The site considered here, on a protein-tyrosine-phosphatase from Runella, poses a problem of mixed chemistry. It is built mostly from loops, in which aromatic and aliphatic side chains lie among charged groups and backbone amides, so a binder must cover nonpolar surface while compensating any polar group that it takes out of water. The binder is a 122-residue nanobody, numbered sequentially rather than by an antibody scheme.

Target sequence: MPFSFLKRKRTVAGYAPSSPFTVDVHAHILPGLDNGPEIIEESILLLQEMAAAGVRKIIATPHIMGDYYRNTAATIESCLARIRSELQRKCISIELEAAAEYYLDISLISSLENNQPLLTIADTYLLLETNIVGMPSFLGEAIRLARQRNLVIVLAHPERYHYLQQNFNLVMDLHRQGVLFQVNLGSWASSHQGTRMLAERLVSEGLVSFVGSNVHNLRDWNQAHEALRSVTFAKLVEKGLLNQHLL

Starting nanobody: EVQLVESGGGVVQPGGSLRLSCAASGFTLSSYFMYWYRQAAGIERELIASIEYSGETAYVDSVKGRFTISRDNSENTMYLQMNSLRAEDTGLYYCARPKFPGPSIEPDELYWGQGTLVTVSS

Co-folded model of the target and the binder:
Amino acid sequence: MPFSFLKRKRTVAGYAPSSPFTVDVHAHILPGLDNGPEIIEESILLLQEMAAAGVRKIIATPHIMGDYYRNTAATIESCLARIRSELQRKCISIELEAAAEYYLDISLISSLENNQPLLTIADTYLLLETNIVGMPSFLGEAIRLARQRNLVIVLAHPERYHYLQQNFNLVMDLHRQGVLFQVNLGSWASSHQGTRMLAERLVSEGLVSFVGSNVHNLRDWNQAHEALRSVTFAKLVEKGLLNQHLL
Amino acid sequence: EVQLVESGGGVVQPGGSLRLSCAASGFTLSSYFMYWYRQAAGIERELIASIEYSGETAYVDSVKGRFTISRDNSENTMYLQMNSLRAEDTGLYYCARPKFPGPSIEPDELYWGQGTLVTVSS
Repeated sequence: MPFSFLKRKRTVAGYAPSSPFTVDVHAHILPGLDNGPEIIEESILLLQEMAAAGVRKIIATPHIMGDYYRNTAATIESCLARIRSELQRKCISIELEAAAEYYLDISLISSLENNQPLLTIADTYLLLETNIVGMPSFLGEAIRLARQRNLVIVLAHPERYHYLQQNFNLVMDLHRQGVLFQVNLGSWASSHQGTRMLAERLVSEGLVSFVGSNVHNLRDWNQAHEALRSVTFAKLVEKGLLNQHLL
Repeated sequence: EVQLVESGGGVVQPGGSLRLSCAASGFTLSSYFMYWYRQAAGIERELIASIEYSGETAYVDSVKGRFTISRDNSENTMYLQMNSLRAEDTGLYYCARPKFPGPSIEPDELYWGQGTLVTVSS
């Protein structure tokens, strides 16, 4: 199935910069690591659907939560190697890398304090999930510790956090501290009004640095895929997204 | 099968106290994030408190300092101690658990109890 003579894409100036969603930065697609796919066949089916929709690169972000998801770099890399082998065998044209979605807990703070290796996006972005009810008491410490290590905090799906939905000044404070925001595709259509409203406001205020599918299965992907046709996503693309710089 | 049963609701004067219980079955309560929600008439359910596996708790501003979430792992039960109750605390109180380990507030990603009614009236 080689298309070596299809190198017409070689024109850098003609490269399709308007592909609206070619790099996914938040996906639970590695099998058996978290609440994503259980078996590799489910992962492959999901990856095939994403590739068919024009996704060229996925940065898998399995959960790391000290009490629930005790994934390590070794287990994640081993799983990544298995899937990459299967993608090659099935001739599925999609690039797959791995980072992690870290829950802000004592384990993560300890790792930051002790300069332990972390799974980051592009050696720069630490994808962080927090408690949704109240602002975590040590979020400021996490930001400070990450900065000391030349890492940038990317707050995953801030639109889901009740404490941000109730006080946009906290969003602005985090932004001023250098926190970047990753919004989930389709949050602007969420059945939860708080999530929907904050997602729209993050877009209109120009505060969205990344979008991610946050897929765990095909149902999640179908919803994310539908969101790519929305007016809100068109606004995101117009404001600029960092996703495509990760190709 | 996952089940959550709230109890302990009732009628109380402003400034009074109540303790709500959420009895869990079909899972180990301490292995999941657990939430309390409340719903006043004609309003969406409002998330008010959480407790994590570690025992760490979080509260929204409107209840912070007045409400305390706790659990008894031997009874597989979560509690909400409500002090200094106000008229605006009136509503149906639910406990909830994410369908998967980890935090979620999407209504279709939660298991819910049936609720227990709290009425704060003078």

All structures and outcomes here are computed: designs are ranked on their predicted interfaces, and nothing is measured. Each step mutates the reference, meaning the best design so far, and every mutation is in the binder.

Step 1 makes F33->Y/Y59->M. F33, in CDR1, rests against target M65 and Y103, while Y59, in CDR2, only grazes target V133. The variant ranks lower than the starting design. No reliable binding arrangement is predicted for it, so contacts cannot explain the loss.

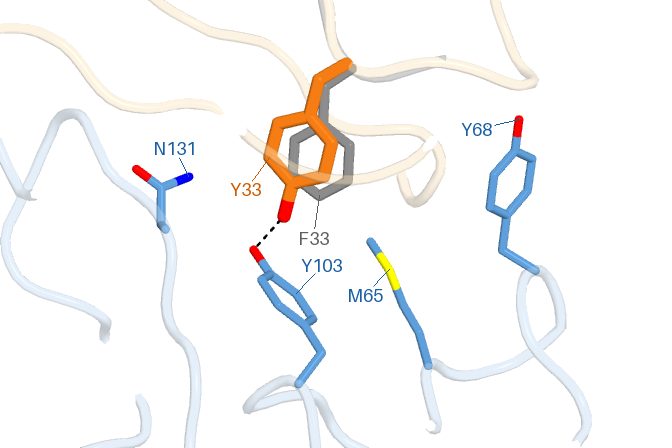
F33->Y near target M65, Y68 and Y103, with the old side chain gray, the new one orange and target residues blue. Dashes in these pictures mark polar contacts in a single prediction; the description keeps to bonds found in a majority of the models.

Step 2 introduces A58->Q/I105->D. A58, in CDR2, touches target V133, and I105, in CDR3, lies against target I132 and R160. This pair ranks higher and becomes the reference. Q58 spreads over target N131, V133 and G134 and hydrogen bonds to the M135 backbone, while D105 keeps the contact with I132. The binder's framework also shifts, as V60 leaves target H162 and, with D61, meets target Q166. Fuller coverage of the loop may help, as may an acid near target R160, but the two effects are not separated.

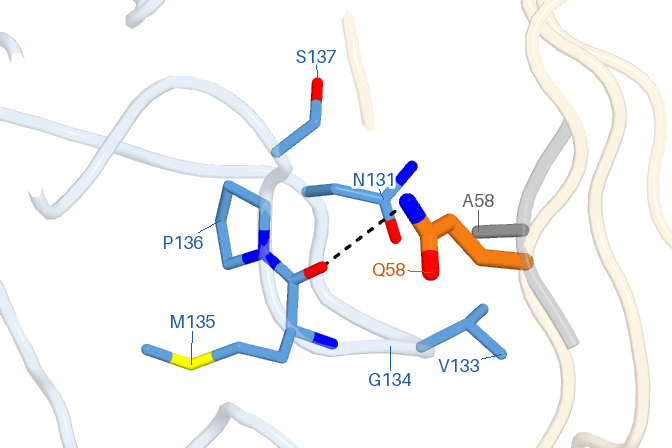
A58->Q beside target N131, V133, G134 and M135.

In step 3, Q58->L/F100->Y replaces that glutamine and a CDR3 phenylalanine that leans on target N35. The ranking is essentially unchanged, and the reference stays. Both new residues preserve the packing, although L58 cannot make the hydrogen bond to target M135. This suggests that covering the loop matters more than that bond.

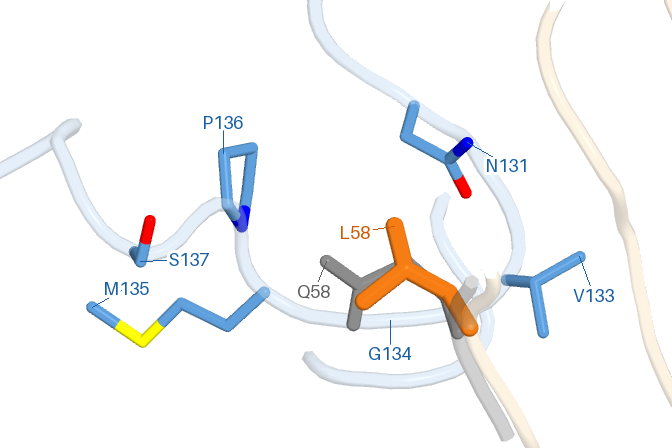
Q58->L with target N131, V133, G134 and M135.

Step 4, F33->V/P103->V, alters two neighbours of target Y103: F33, which also meets target M65, and P103 in CDR3. The result ranks lower. V33 scarcely reaches either partner, V103 contacts target I132 instead, and binder D61 loses its hydrogen bond to target Q166. Thinner packing around target Y103 is a likely cause.

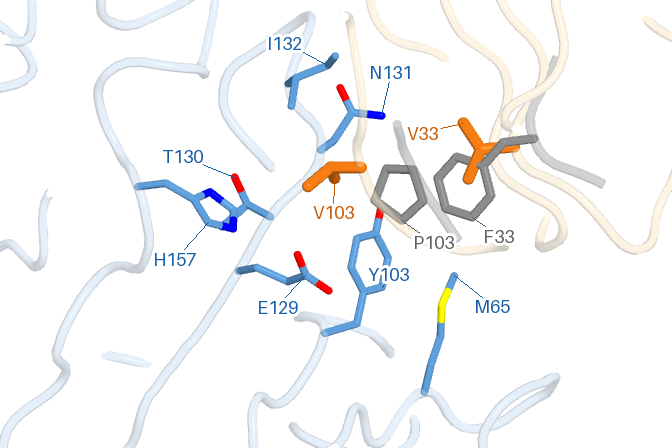
P103->V and F33->V among target M65, Y103 and I132.

Step 5 combines S31->R/Q58->F. S31, in CDR1, forms a backbone hydrogen bond with target Y68, and Q58 lies along the target loop from N131 to M135. The design ranks higher, and both mutations join D105 in the reference. R31 keeps the same backbone bond. F58 gives up the bond to target M135 but extends its packing to P136, while binder V60 slips off target Q166. A broad ring plausibly suits this valine, glycine and proline surface, although a contribution from R31 cannot be excluded.

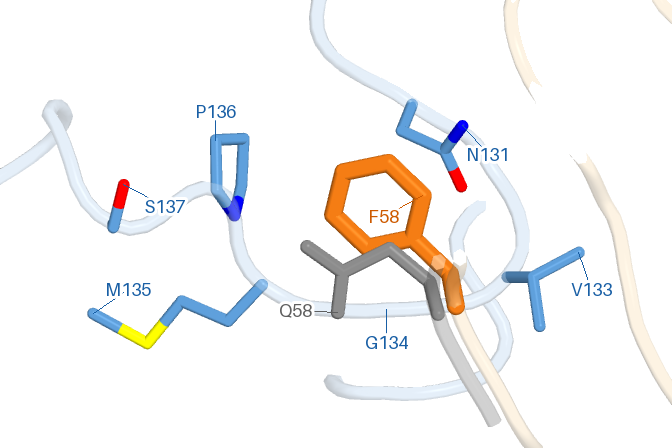
Q58->F against target N131, V133, G134 and P136.

Step 6 makes E52->D/G102->R. E52, in CDR2, hydrogen bonds to target Y103 and N131 and also lies against that tyrosine, whereas G102, in CDR3, just brushes target M65. The variant ranks far lower. The shorter D52 retains only the bond to Y103. R102 meets target H63 but comes close to target R160, and binder P101 loses its backbone hydrogen bond to target Y69. Lost reach and repulsion between the arginines may both contribute.

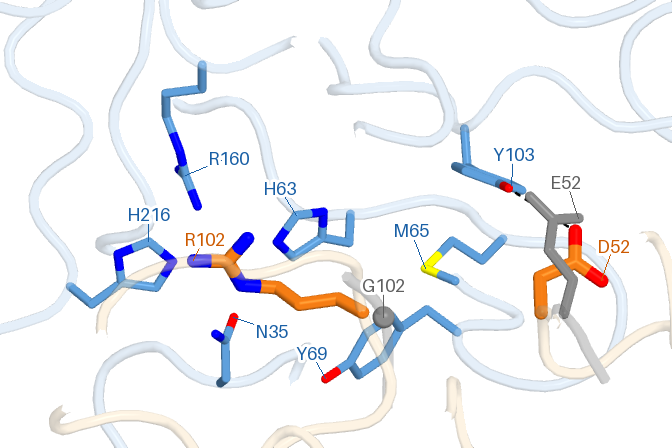
G102->R and E52->D with target H63, Y69, Y103 and R160.

In step 7, F100->G/D105->L replaces the ring on target N35 and an aspartate that, in the current reference, touches target I132 and forms a salt bridge with R160. This design, too, ranks much lower. G100 has no stable partner, and L105 contacts target I132 and H192 but cannot pair with a charge. Binder P101 loses its bond to target Y69, and binder P103 leaves target Y103, suggesting a wider loosening of CDR3.

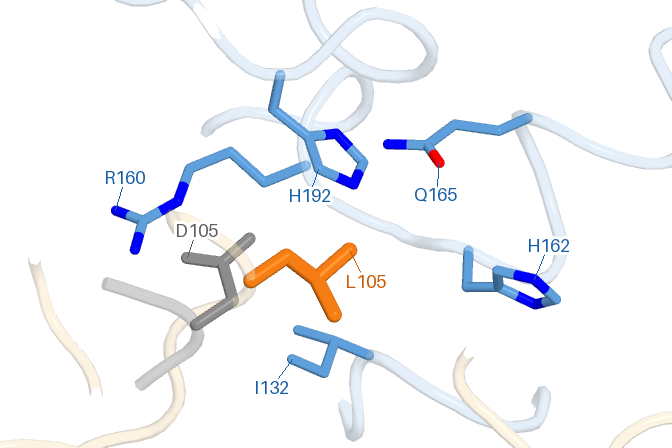
D105->L near target I132, R160 and H192.

Step 8 applies F100->W/P101->L. F100 touches target N35, while P101 sits against target Y68 and Y69 and bonds to the latter through the backbone. The pair ranks lower. W100 still meets N35, and L101 keeps the Y68 contact and the hydrogen bond but no longer packs against Y69. Losing proline's fit and rigidity, or adding tryptophan's bulk, may outweigh gains elsewhere, including a salt bridge from binder D108 to target R219.

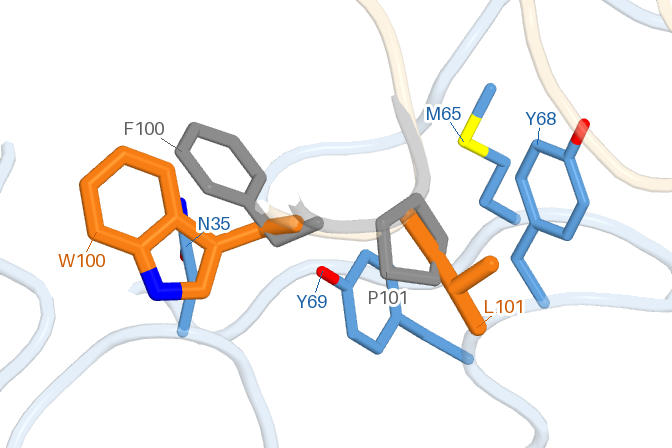
P101->L and F100->W beside target N35, Y68 and Y69.

Step 9, F33->T/P101->Q, puts polar residues in place of the ring on target M65 and Y103 and the proline on target Y68 and Y69. It ranks far below the reference. T33 makes no lasting contact, and Q101, like leucine before it, keeps the backbone bond but loses the packing against Y69. Uncovering two parts of this methionine and tyrosine patch probably explains the large drop.

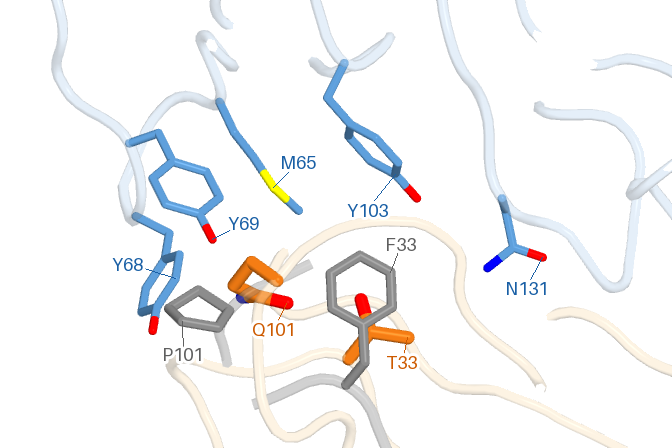
P101->Q and F33->T with target M65, Y68, Y69 and Y103.

Step 10 introduces S30->Y/Y35->V in CDR1, where S30 lightly touches target Y68 and Y35 skims target I132. The variant ranks lower. Y30 remains marginal, V35 has no steady contact, and binder L47 loses target H162. Binder Y35 may support the neighbouring framework, but these small contact changes explain little.

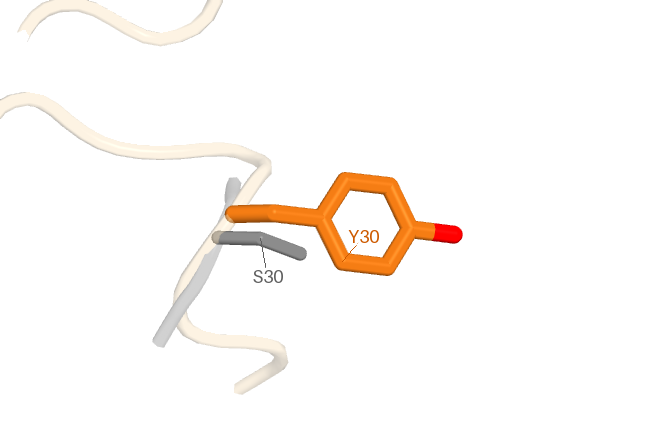
S30->Y, with no target residue near enough to be drawn.

Step 11 makes R31->S/F100->G, changing the residue whose backbone bonds to target Y68 and removing the ring from target N35. A lower rank follows. S31 keeps its bond, but G100 has no stable contact, and binder P101 again loses its bond to target Y69. Since both G100 variants share this loss, a large residue here probably helps to hold the loop in place.

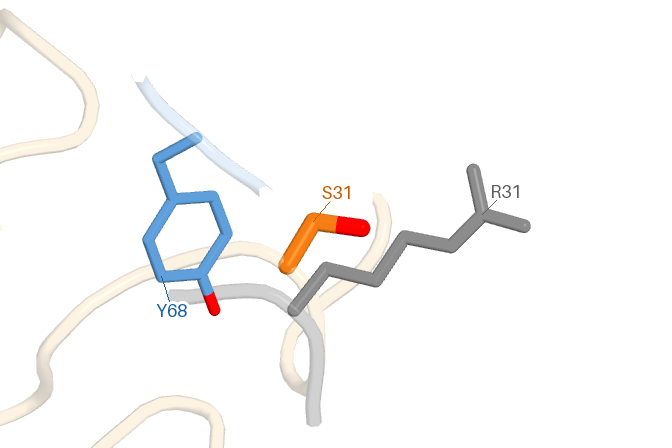
R31->S next to target Y68.

In step 12, R31->V/P103->D changes the same partner of target Y68 and the proline now lying against target Y103 and I132. The design ranks lower. V31 preserves the backbone bond. D103 touches target I132 and hydrogen bonds to its backbone, but leaves target Y103. Both replacements of this proline lose that aromatic contact, which suggests that it matters, although neither is tested alone.

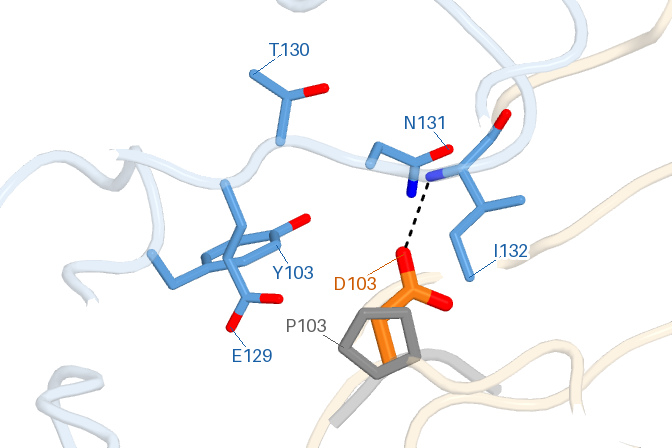
P103->D among target Y103, E129 and I132.

Step 13 applies Y53->V/D105->Y. Y53, in CDR2, rests on target Y68, and D105 pairs with target R160 beside I132. The outcome is a far lower rank. V53 touches target D67 and Y68, while Y105 hydrogen bonds to target E129 and lies against I132, H157 and R160. These additions apparently fail to repay the lost salt bridge, the missing ring at 53, or the shift of binder P103 from target Y103 to M65.

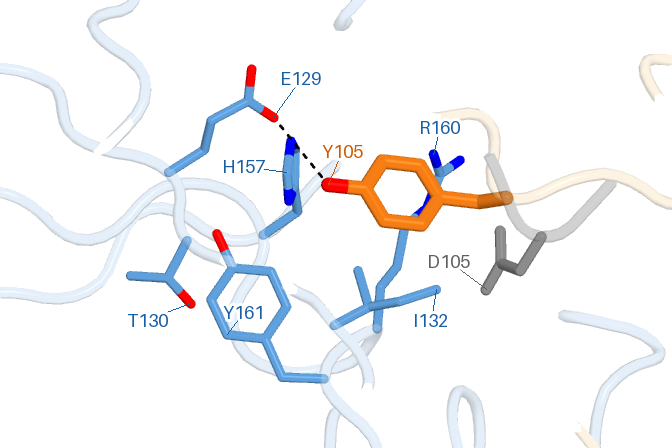
D105->Y with target E129, I132, H157 and R160.

Step 14 makes S50->M/F58->Y in CDR2. S50 hydrogen bonds to target N131 and touches V133, and F58 covers the same loop as far as P136. The variant ranks about level with the reference and is not adopted. M50 contacts target N131 and V133, Y58 keeps all its partners except P136, and neither binder position 50 nor E52 now bonds to N131. Added packing may offset these losses.

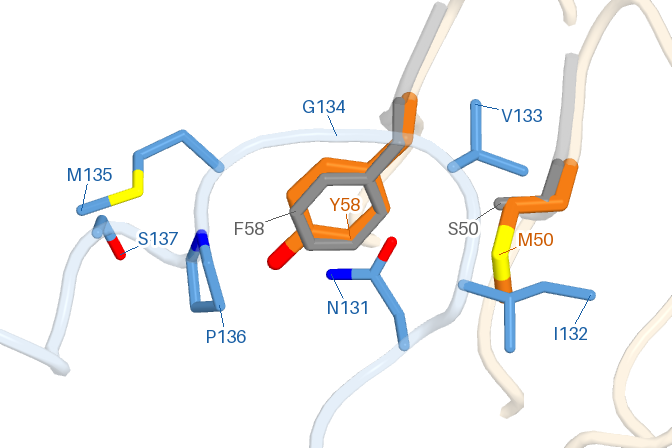
F58->Y and S50->M along target N131, V133, G134 and P136.

The best design overall is that of step 5. It carries S31->R/A58->F/I105->D, ranks far higher than the start, and has a confidently predicted interface.

Final nanobody: EVQLVESGGGVVQPGGSLRLSCAASGFTLSRYFMYWYRQAAGIERELIASIEYSGETFYVDSVKGRFTISRDNSENTMYLQMNSLRAEDTGLYYCARPKFPGPSDEPDELYWGQGTLVTVSS

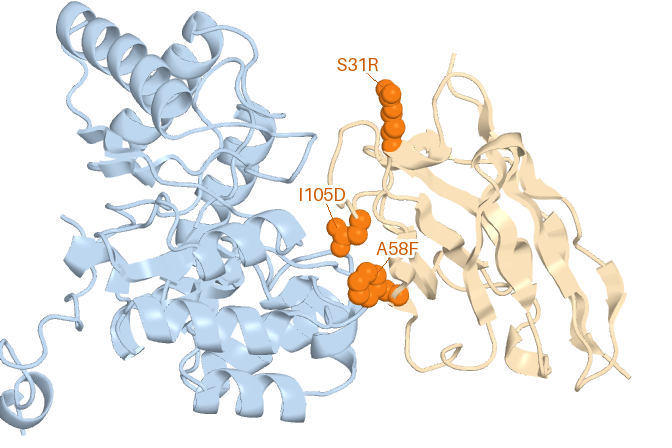
The final complex, with the target pale blue, the binder pale orange and side chains that differ from the start as orange spheres.

Because the mutations come in pairs, the preferences of single positions remain inferences. The predictions favor a binder that covers the target's aromatic patch with rings: F33 on target M65 and Y103, Y53 on Y68, P101 on Y68 and Y69, and P103 between Y103 and I132. They also favor an aromatic residue at 100 against target N35, and a large side chain at 58 across the loop around target V133, where phenylalanine or tyrosine appears suitable. The preferred polar partners are E52, long enough to reach both target Y103 and N131, and D105, opposite target R160. Position 31 keeps its backbone contact with every side chain tried. The predictions argue against shrinking binder residues 33 or 35, replacing the prolines at 101 and 103, placing glycine at 100, removing the acid at 105, or bringing a positive charge close to target R160.